Interviewer: What surface of the target does this binder cover?

Designer: Mainly one face of a long helix, mixing hydrophobic and charged side chains, along with neighbouring loops. The target is citrate lyase holo-[acyl-carrier protein] synthase from Eubacteriales, and its partner is a 71-residue minibinder that meets it with two helices.

Interviewer: The target sequence is: MNSFMNSEKMKLLEEILKGKEERVELQKKLIYKYNKTLVSFSLNIPGLYKVKNKYLIIFNAGIEALIKEAKKQKLEILDIKENITKAGFDGFLVVNADAYTVKKMTIFIEENHSLGRLFDLDVFDNNFNQISRTKFGVGKRKCLICDNEANVCRRESNHLLEEVLNKINILINEYII

The starting binder, our first reference, is: QDEKFDDFLYFLEDKFDDFLKEYSKAKFKLIKNGGTEEELKQLNESYQKQFQKFLAEFLKYFSELEEEENQ

The two are predicted to dock like this:
Amino acid sequence: MNSFMNSEKMKLLEEILKGKEERVELQKKLIYKYNKTLVSFSLNIPGLYKVKNKYLIIFNAGIEALIKEAKKQKLEILDIKENITKAGFDGFLVVNADAYTVKKMTIFIEENHSLGRLFDLDVFDNNFNQISRTKFGVGKRKCLICDNEANVCRRESNHLLEEVLNKINILINEYII
Amino acid sequence: QDEKFDDFLYFLEDKFDDFLKEYSKAKFKLIKNGGTEEELKQLNESYQKQFQKFLAEFLKYFSELEEEENQ
């Protein structure tokens, strides 16, 4: 029964929530400035401790994948921004293409990259509407550990935090080999 | 015990993300459509109330977890 420990967790949670607010402010700012499609990239890392050097490896892999795939599809990138808060690493790509084309690209990356289940690639049109995976007839995002939907595993508490964090470490190690 | 906190954290983050998205879309639309300073003020005040409610509910849940651990 250590109230000091609970106070530190509460402070960190508040900082995480403020980091999420900052992410959304950057999304709005970039969409307003360019009036174009935005990719908002964050990492699917659970728990309170979302900023670690090993997670930067995942973040850099996702940024590289976005740039490579955009070039392959001849989609013009107008701006790239990065930000770090207690909510994690955030990337923002302004793309001069229609939001549905960009969403198809992000789904392809999430589905086919070895770290893709750790990528959370949100796509917004120029009116700040988020484009849903369901508009493309694809299933919902899968759990990191099993083939169930991520939302189902969350609701049913199918995996302990330690199990998820261990799986993340395994995926990072396999990626850098 | 720590498992209950981890599950609650996950749930709280998910609910907050949805709430923040709805507020941010409303604010973006209001600014883009030339909303008045009073309309922006009222939207922000509504958001601040809901944010404090989220924090208060989290504090209450956390206090109840500490009580269960002491039993």

Designer: Every structure and outcome here is computed, with no experiment behind it. Each round makes replacements in the reference, the best binder so far, and is judged against it.

Interviewer: Where does Phe16→Met fall: stronger binder, weaker binder, or no change?

Designer: A far weaker binder, by prediction. Binder Phe16 lies against target Leu17, Lys20 and Glu21, midway along the helix. With methionine, the binder cannot be placed reliably, which suggests that a flexible chain is a poor substitute for that ring.

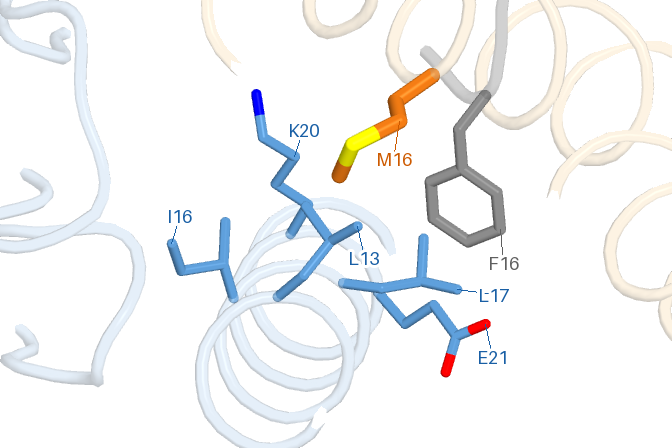
Phe16→Met, with the old side chain gray, the new one orange, and target residues including Leu17, Lys20 and Glu21 blue. Only one of the repeated predictions is pictured each time, with dashes for its possible hydrogen bonds; the text counts only contacts that most of the models share.

Interviewer: Suppose Glu13→Asn is introduced. What happens to binding?

Designer: It is predicted to weaken sharply. The glutamate forms salt bridges with target Lys20 and Lys50. Asparagine, shorter and neutral, only grazes target Leu17 and Lys20, so the lost charge pairing is a likely cause.

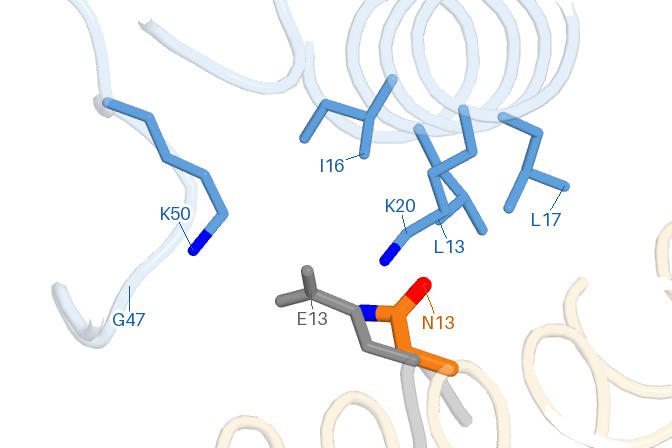
Glu13→Asn beside target Leu17, Lys20 and Lys50.

Interviewer: Tell me what Glu13→Gln does to affinity.

Designer: It lowers predicted affinity, though less severely. Glutamine keeps glutamate's length and rests against target Leu13 and Lys20, but forms no salt bridge. Both reach and negative charge seem to matter.

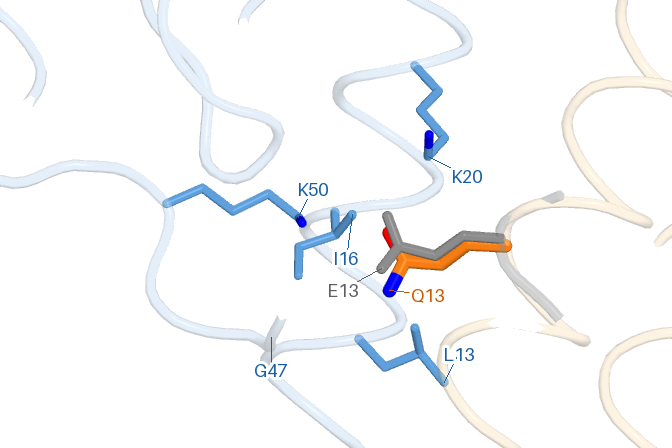
Glu13→Gln beside target Leu13, Lys20 and Lys50.

Interviewer: Is Asp17→Tyr stronger, weaker, or no different?

Designer: Much weaker, as modelled. Tyrosine touches target Lys20, Arg23 and Val24 and hydrogen-bonds to target Gln27, but gives up aspartate's salt bridge to that lysine. Wider contact apparently cannot repay the lost charge.

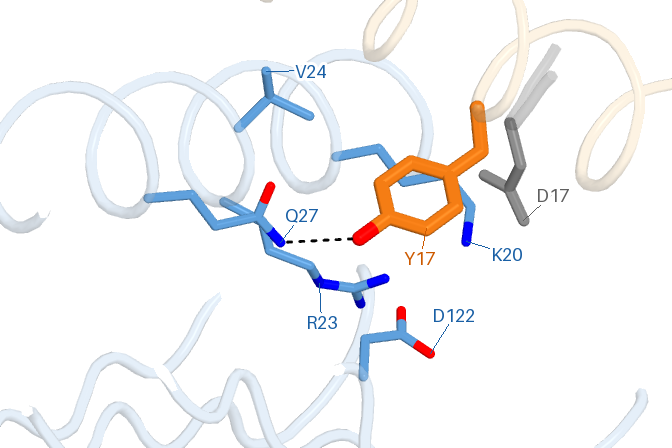
Asp17→Tyr with target Lys20, Arg23, Val24 and Gln27.

Interviewer: What would happen with Asp6→Gly + Ile31→Val + Lys32→Tyr + Phe58→Arg?

Designer: Binding is expected to fall steeply. Valine still meets target Tyr32, but glycine hardly reaches target Leu161, the new tyrosine drops the hydrogen bonds to target Asn126 and Asn127, and arginine leaves target Met10 and Leu13. The blame cannot be assigned to one replacement.

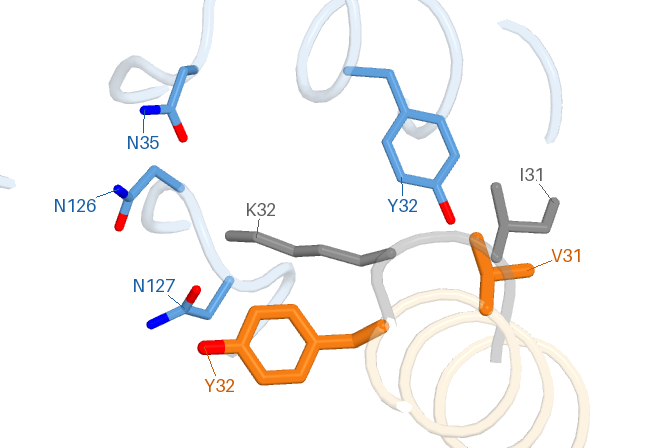
Lys32→Tyr + Ile31→Val near target Tyr32, Asn126 and Asn127.

Interviewer: What does Tyr47→Asn do to affinity?

Designer: It lowers it in the prediction. The tyrosine, on the binder's second helix, leans on target Glu21 and hydrogen-bonds to it. Asparagine makes no lasting contact, and binder Phe58 and Phe62 also lose packing, so the tyrosine may help seat that helix.

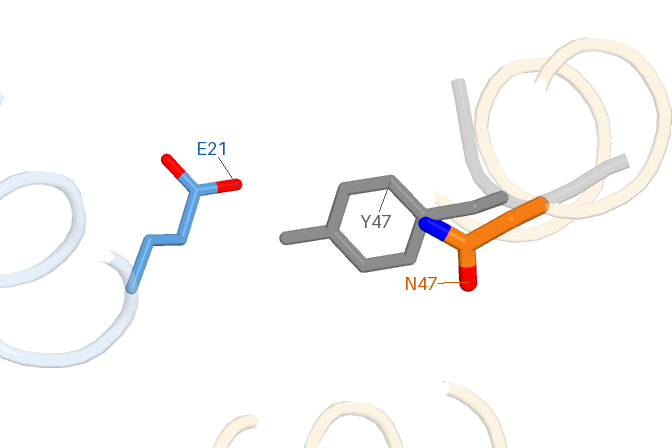
Tyr47→Asn with target Glu21.

Interviewer: Which bin for Phe28→Ala: stronger, weaker, or unchanged?

Designer: Far weaker, by computation. The ring nestles among target Lys28, Ile31, Tyr32, Asn127 and Phe128. Alanine's methyl cannot fill that space, and nearby hydrogen bonds to the target loop disappear too. The ring probably anchors this end of the binder.

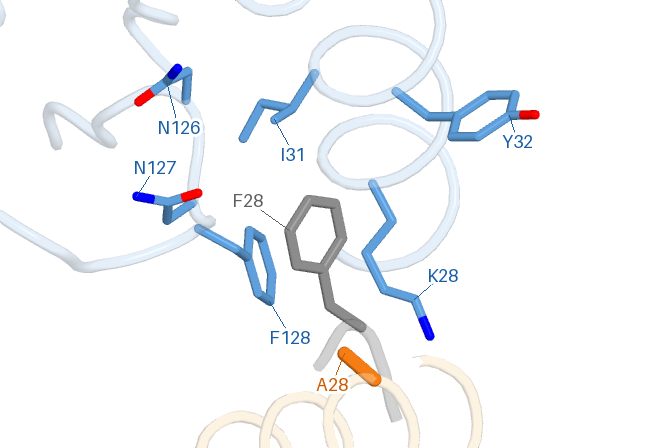
Phe28→Ala among target Lys28, Ile31, Tyr32 and Phe128.

Interviewer: Suppose Leu12→Phe goes in. How does binding respond?

Designer: It is predicted to improve, and this becomes the reference. Leucine touches target Leu13, while phenylalanine spans target Leu13 and Leu17, plausibly burying more of that hydrophobic stripe. Elsewhere, binder Phe11 gains contact with target Arg155, while binder Asp2 loses its salt bridge to target Lys9.

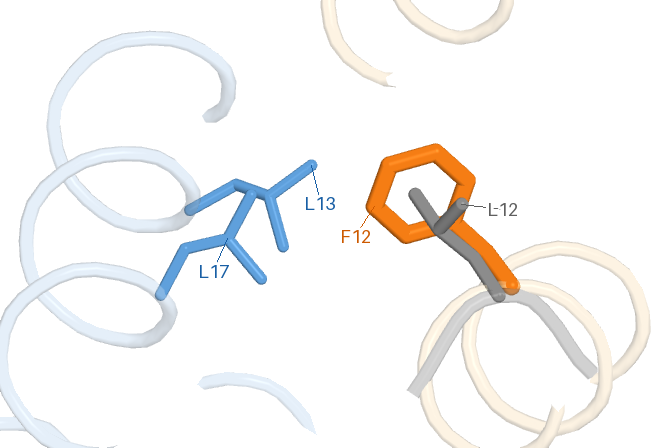
Leu12→Phe beside target Leu13 and Leu17.

Interviewer: Tell me what Phe12→Lys + Leu20→Met + Phe51→Asp + Leu59→Met does to affinity.

Designer: It greatly lowers computed affinity, and no dependable binding arrangement emerges. The old side chains cover the target helix from Met10 to Val24. Placing charges against its leucines may be costly, but no replacement is isolated here.

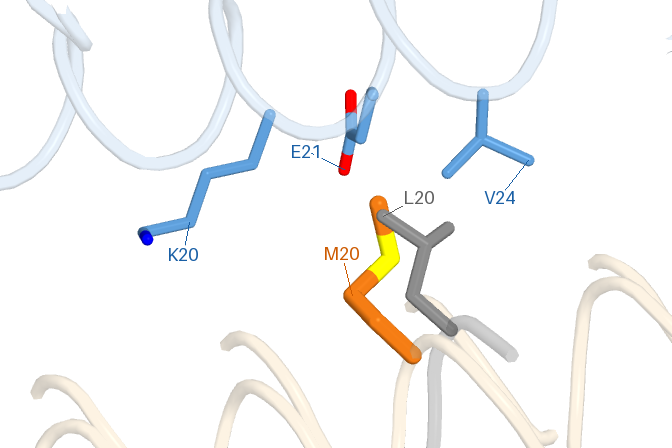
Leu20→Met with target Lys20, Glu21 and Val24.

Interviewer: How would you sort Phe62→Leu?

Designer: As a stronger predicted binder, carried forward as the reference. The ring contacts target Asn6 and Lys9, and the smaller leucine stays against that asparagine. Binder Phe11 also picks up target Arg154, but the contacts do not clearly explain the gain.

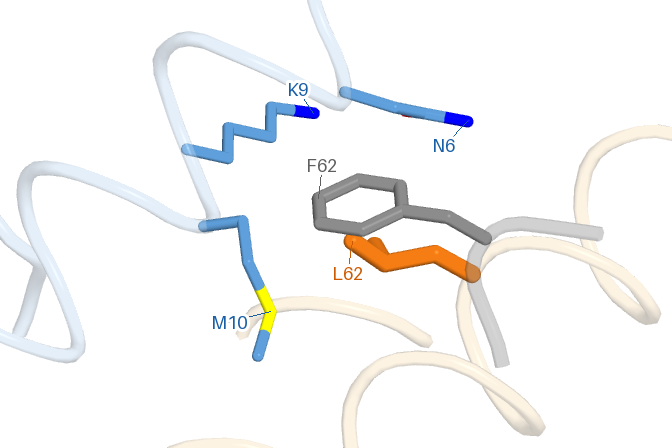
Phe62→Leu near target Asn6, Lys9 and Met10.

Interviewer: What if the binder takes Glu3→Tyr + Phe16→Trp + Phe51→Gln + Phe58→Gln?

Designer: Modelled binding weakens greatly. Tyrosine stays on target Leu160, and tryptophan keeps target Leu17 but loses Lys20. The glutamines give up the second helix's ring contacts with target Met10, Leu13 and Leu17. Reduced hydrophobic cover is a plausible shared cause.

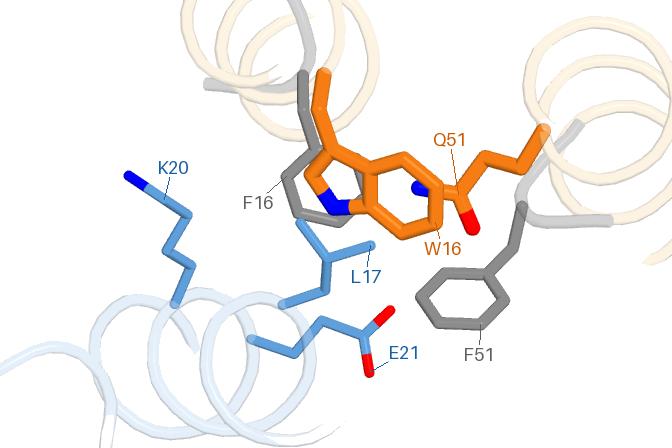
Phe16→Trp + Phe51→Gln with target Leu17, Lys20 and Glu21.

Interviewer: And the effect of Leu9→Phe on affinity?

Designer: A large predicted drop. Leucine fits against the target loop at Gly47 and Leu48. Phenylalanine additionally reaches target Leu13 and Ile16, but the binder shifts, losing hydrogen bonds to target Asn151 and Ser157. The ring seems too bulky for the original seating.

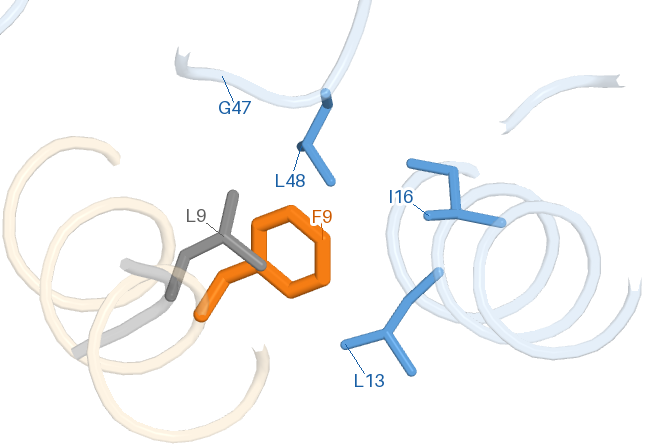
Leu9→Phe among target Leu13, Ile16, Gly47 and Leu48.

Interviewer: Stronger, weaker, or unchanged for Glu3→Gln + Asp7→Lys + Ser24→Gly + Leu62→Phe?

Designer: Weaker, as computed. In the reference, the aspartate pairs with target Arg154 and hydrogen-bonds to target Ser157; lysine loses these and brings a like charge. Glycine only skims target Phe128 and may loosen the binder's helix. Restoring phenylalanine also reverses an earlier gain, so several causes are possible.

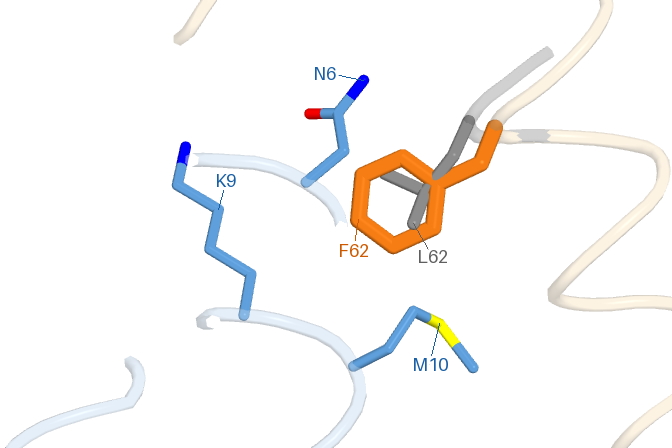
Leu62→Phe near target Asn6, Lys9 and Met10.

Interviewer: Suppose the replacements are Leu9→Asn + Tyr10→Phe + Phe16→Ile + Phe51→Tyr. What follows?

Designer: Binding is expected to weaken drastically, and the binder's placement becomes uncertain. Asparagine puts a polar group where leucine meets target Leu48, phenylalanine lacks tyrosine's hydroxyl for bonding to target Asn151, and isoleucine removes the central ring. Any of these could contribute.

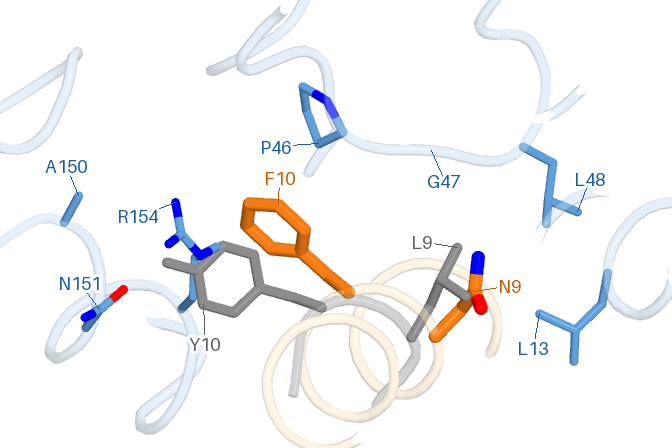
Tyr10→Phe + Leu9→Asn with target Gly47, Leu48, Asn151 and Arg154.

Interviewer: What does Phe5→Tyr + Asp7→Gln + Lys27→Leu + Phe28→Leu do to affinity?

Designer: It lowers predicted affinity sharply. Tyrosine keeps the old contacts, and binder Leu27 settles against target Lys28. However, glutamine loses the salt bridge to target Arg154, and binder Leu28 misses target Lys28 and Asn127. That echoes the alanine round without singling out a cause.

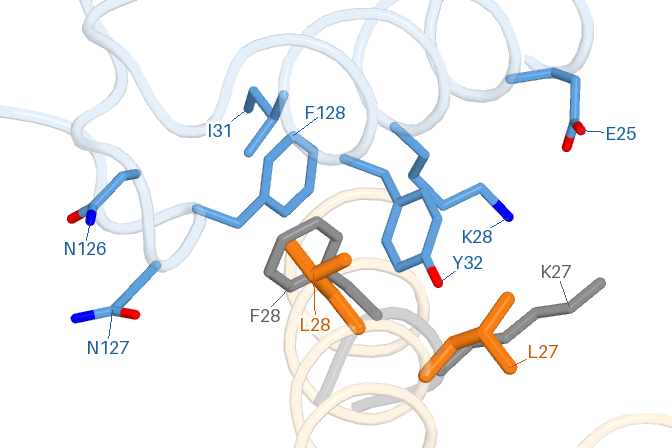
Phe28→Leu + Lys27→Leu near target Lys28, Ile31, Tyr32 and Phe128.

Interviewer: Which bin takes Asp2→Glu + Glu3→Gln + Lys27→Asp + Phe51→Lys?

Designer: Stronger binder, by prediction, and all four enter the reference. Binder Asp27 turns a like-charge encounter with target Lys28 into a salt bridge. Binder Lys51 trades contact with target Leu17 for a salt bridge to target Glu21. Glutamine adds a hydrogen bond to the backbone of target Leu161, while binder Glu2 makes no lasting contact. Better charge matching may help, but the credit belongs to the set.

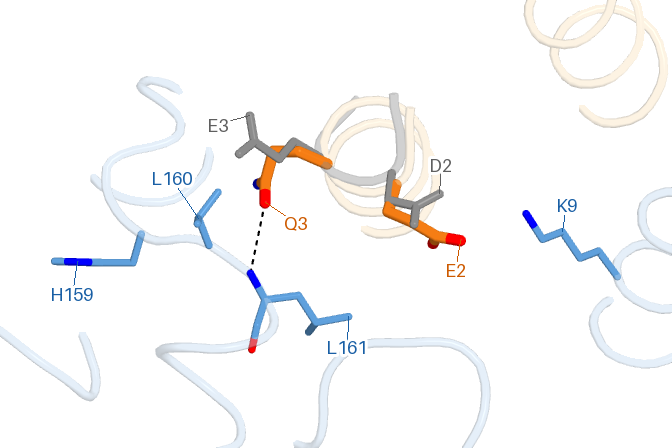
Glu3→Gln + Asp2→Glu with target Lys9, Leu160 and Leu161.

Interviewer: What would happen with Gln1→Ser + Lys21→Met + Leu65→Ile + Glu69→Asp?

Designer: Little change in predicted binding, so the reference stays. Methionine exchanges a hydrogen bond to target Gln130 for contact with target Phe124 and Phe128, perhaps offsetting losses elsewhere. The other replaced positions have no settled contact with the target.

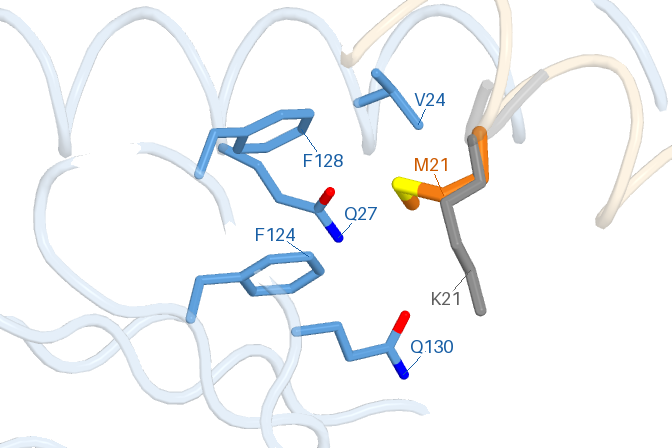
Lys21→Met beside target Phe124, Phe128 and Gln130.

Interviewer: Tell me what Asp27→Trp does to affinity.

Designer: It leaves modelled affinity about the same, and the aspartate is kept. Tryptophan lies along target Lys28 instead of pairing with its charge, so that salt bridge appears replaceable by packing.

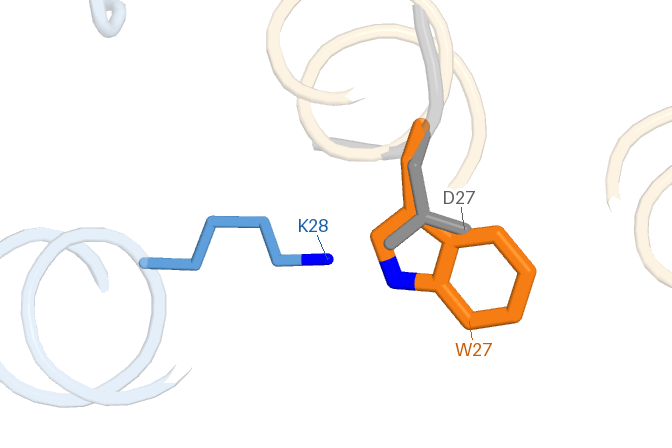
Asp27→Trp with target Lys28.

Interviewer: Which design is best overall?

Designer: The one carrying Asp2→Glu + Glu3→Gln + Leu12→Phe + Lys27→Asp + Phe51→Lys + Phe62→Leu. It has a confidently modelled interface and is predicted to bind far better than the start.

Its sequence is: QEQKFDDFLYFFEDKFDDFLKEYSKADFKLIKNGGTEEELKQLNESYQKQKQKFLAEFLKYLSELEEEENQ

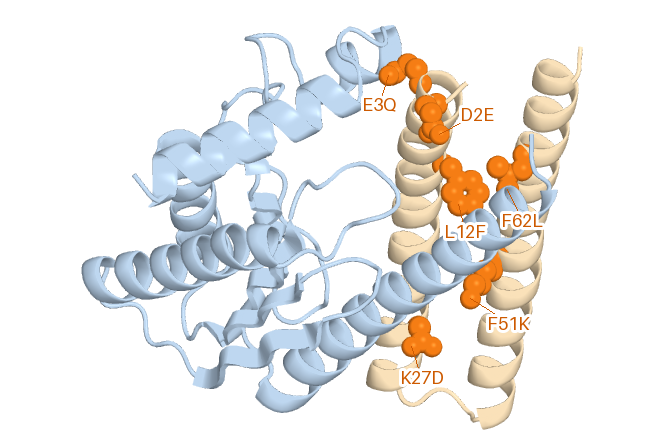
The whole final complex, with the target pale blue, the binder pale orange, and side chains that differ from the start as orange spheres.

Interviewer: So what does this target want from a binder?

Designer: The predictions favor a first helix with phenylalanines at 12 and 16 over the target's leucine stripe, and another at 28 against target Ile31, Tyr32 and Phe128. They also favor acids facing the target's lysines, especially binder Glu13 and Asp17 around target Lys20. On the binder's second helix, they prefer tyrosine at 47 and leucine at 62.

Support for binder Asp7, Lys51 and Phe58 is less direct, coming from combined replacements, while binder positions 21 and 27 appear to accept either polar or packing contacts. The things to avoid are neutralizing the central acids, removing the anchoring rings, and putting a ring at binder position 9, where leucine seems to fit without displacing its neighbours.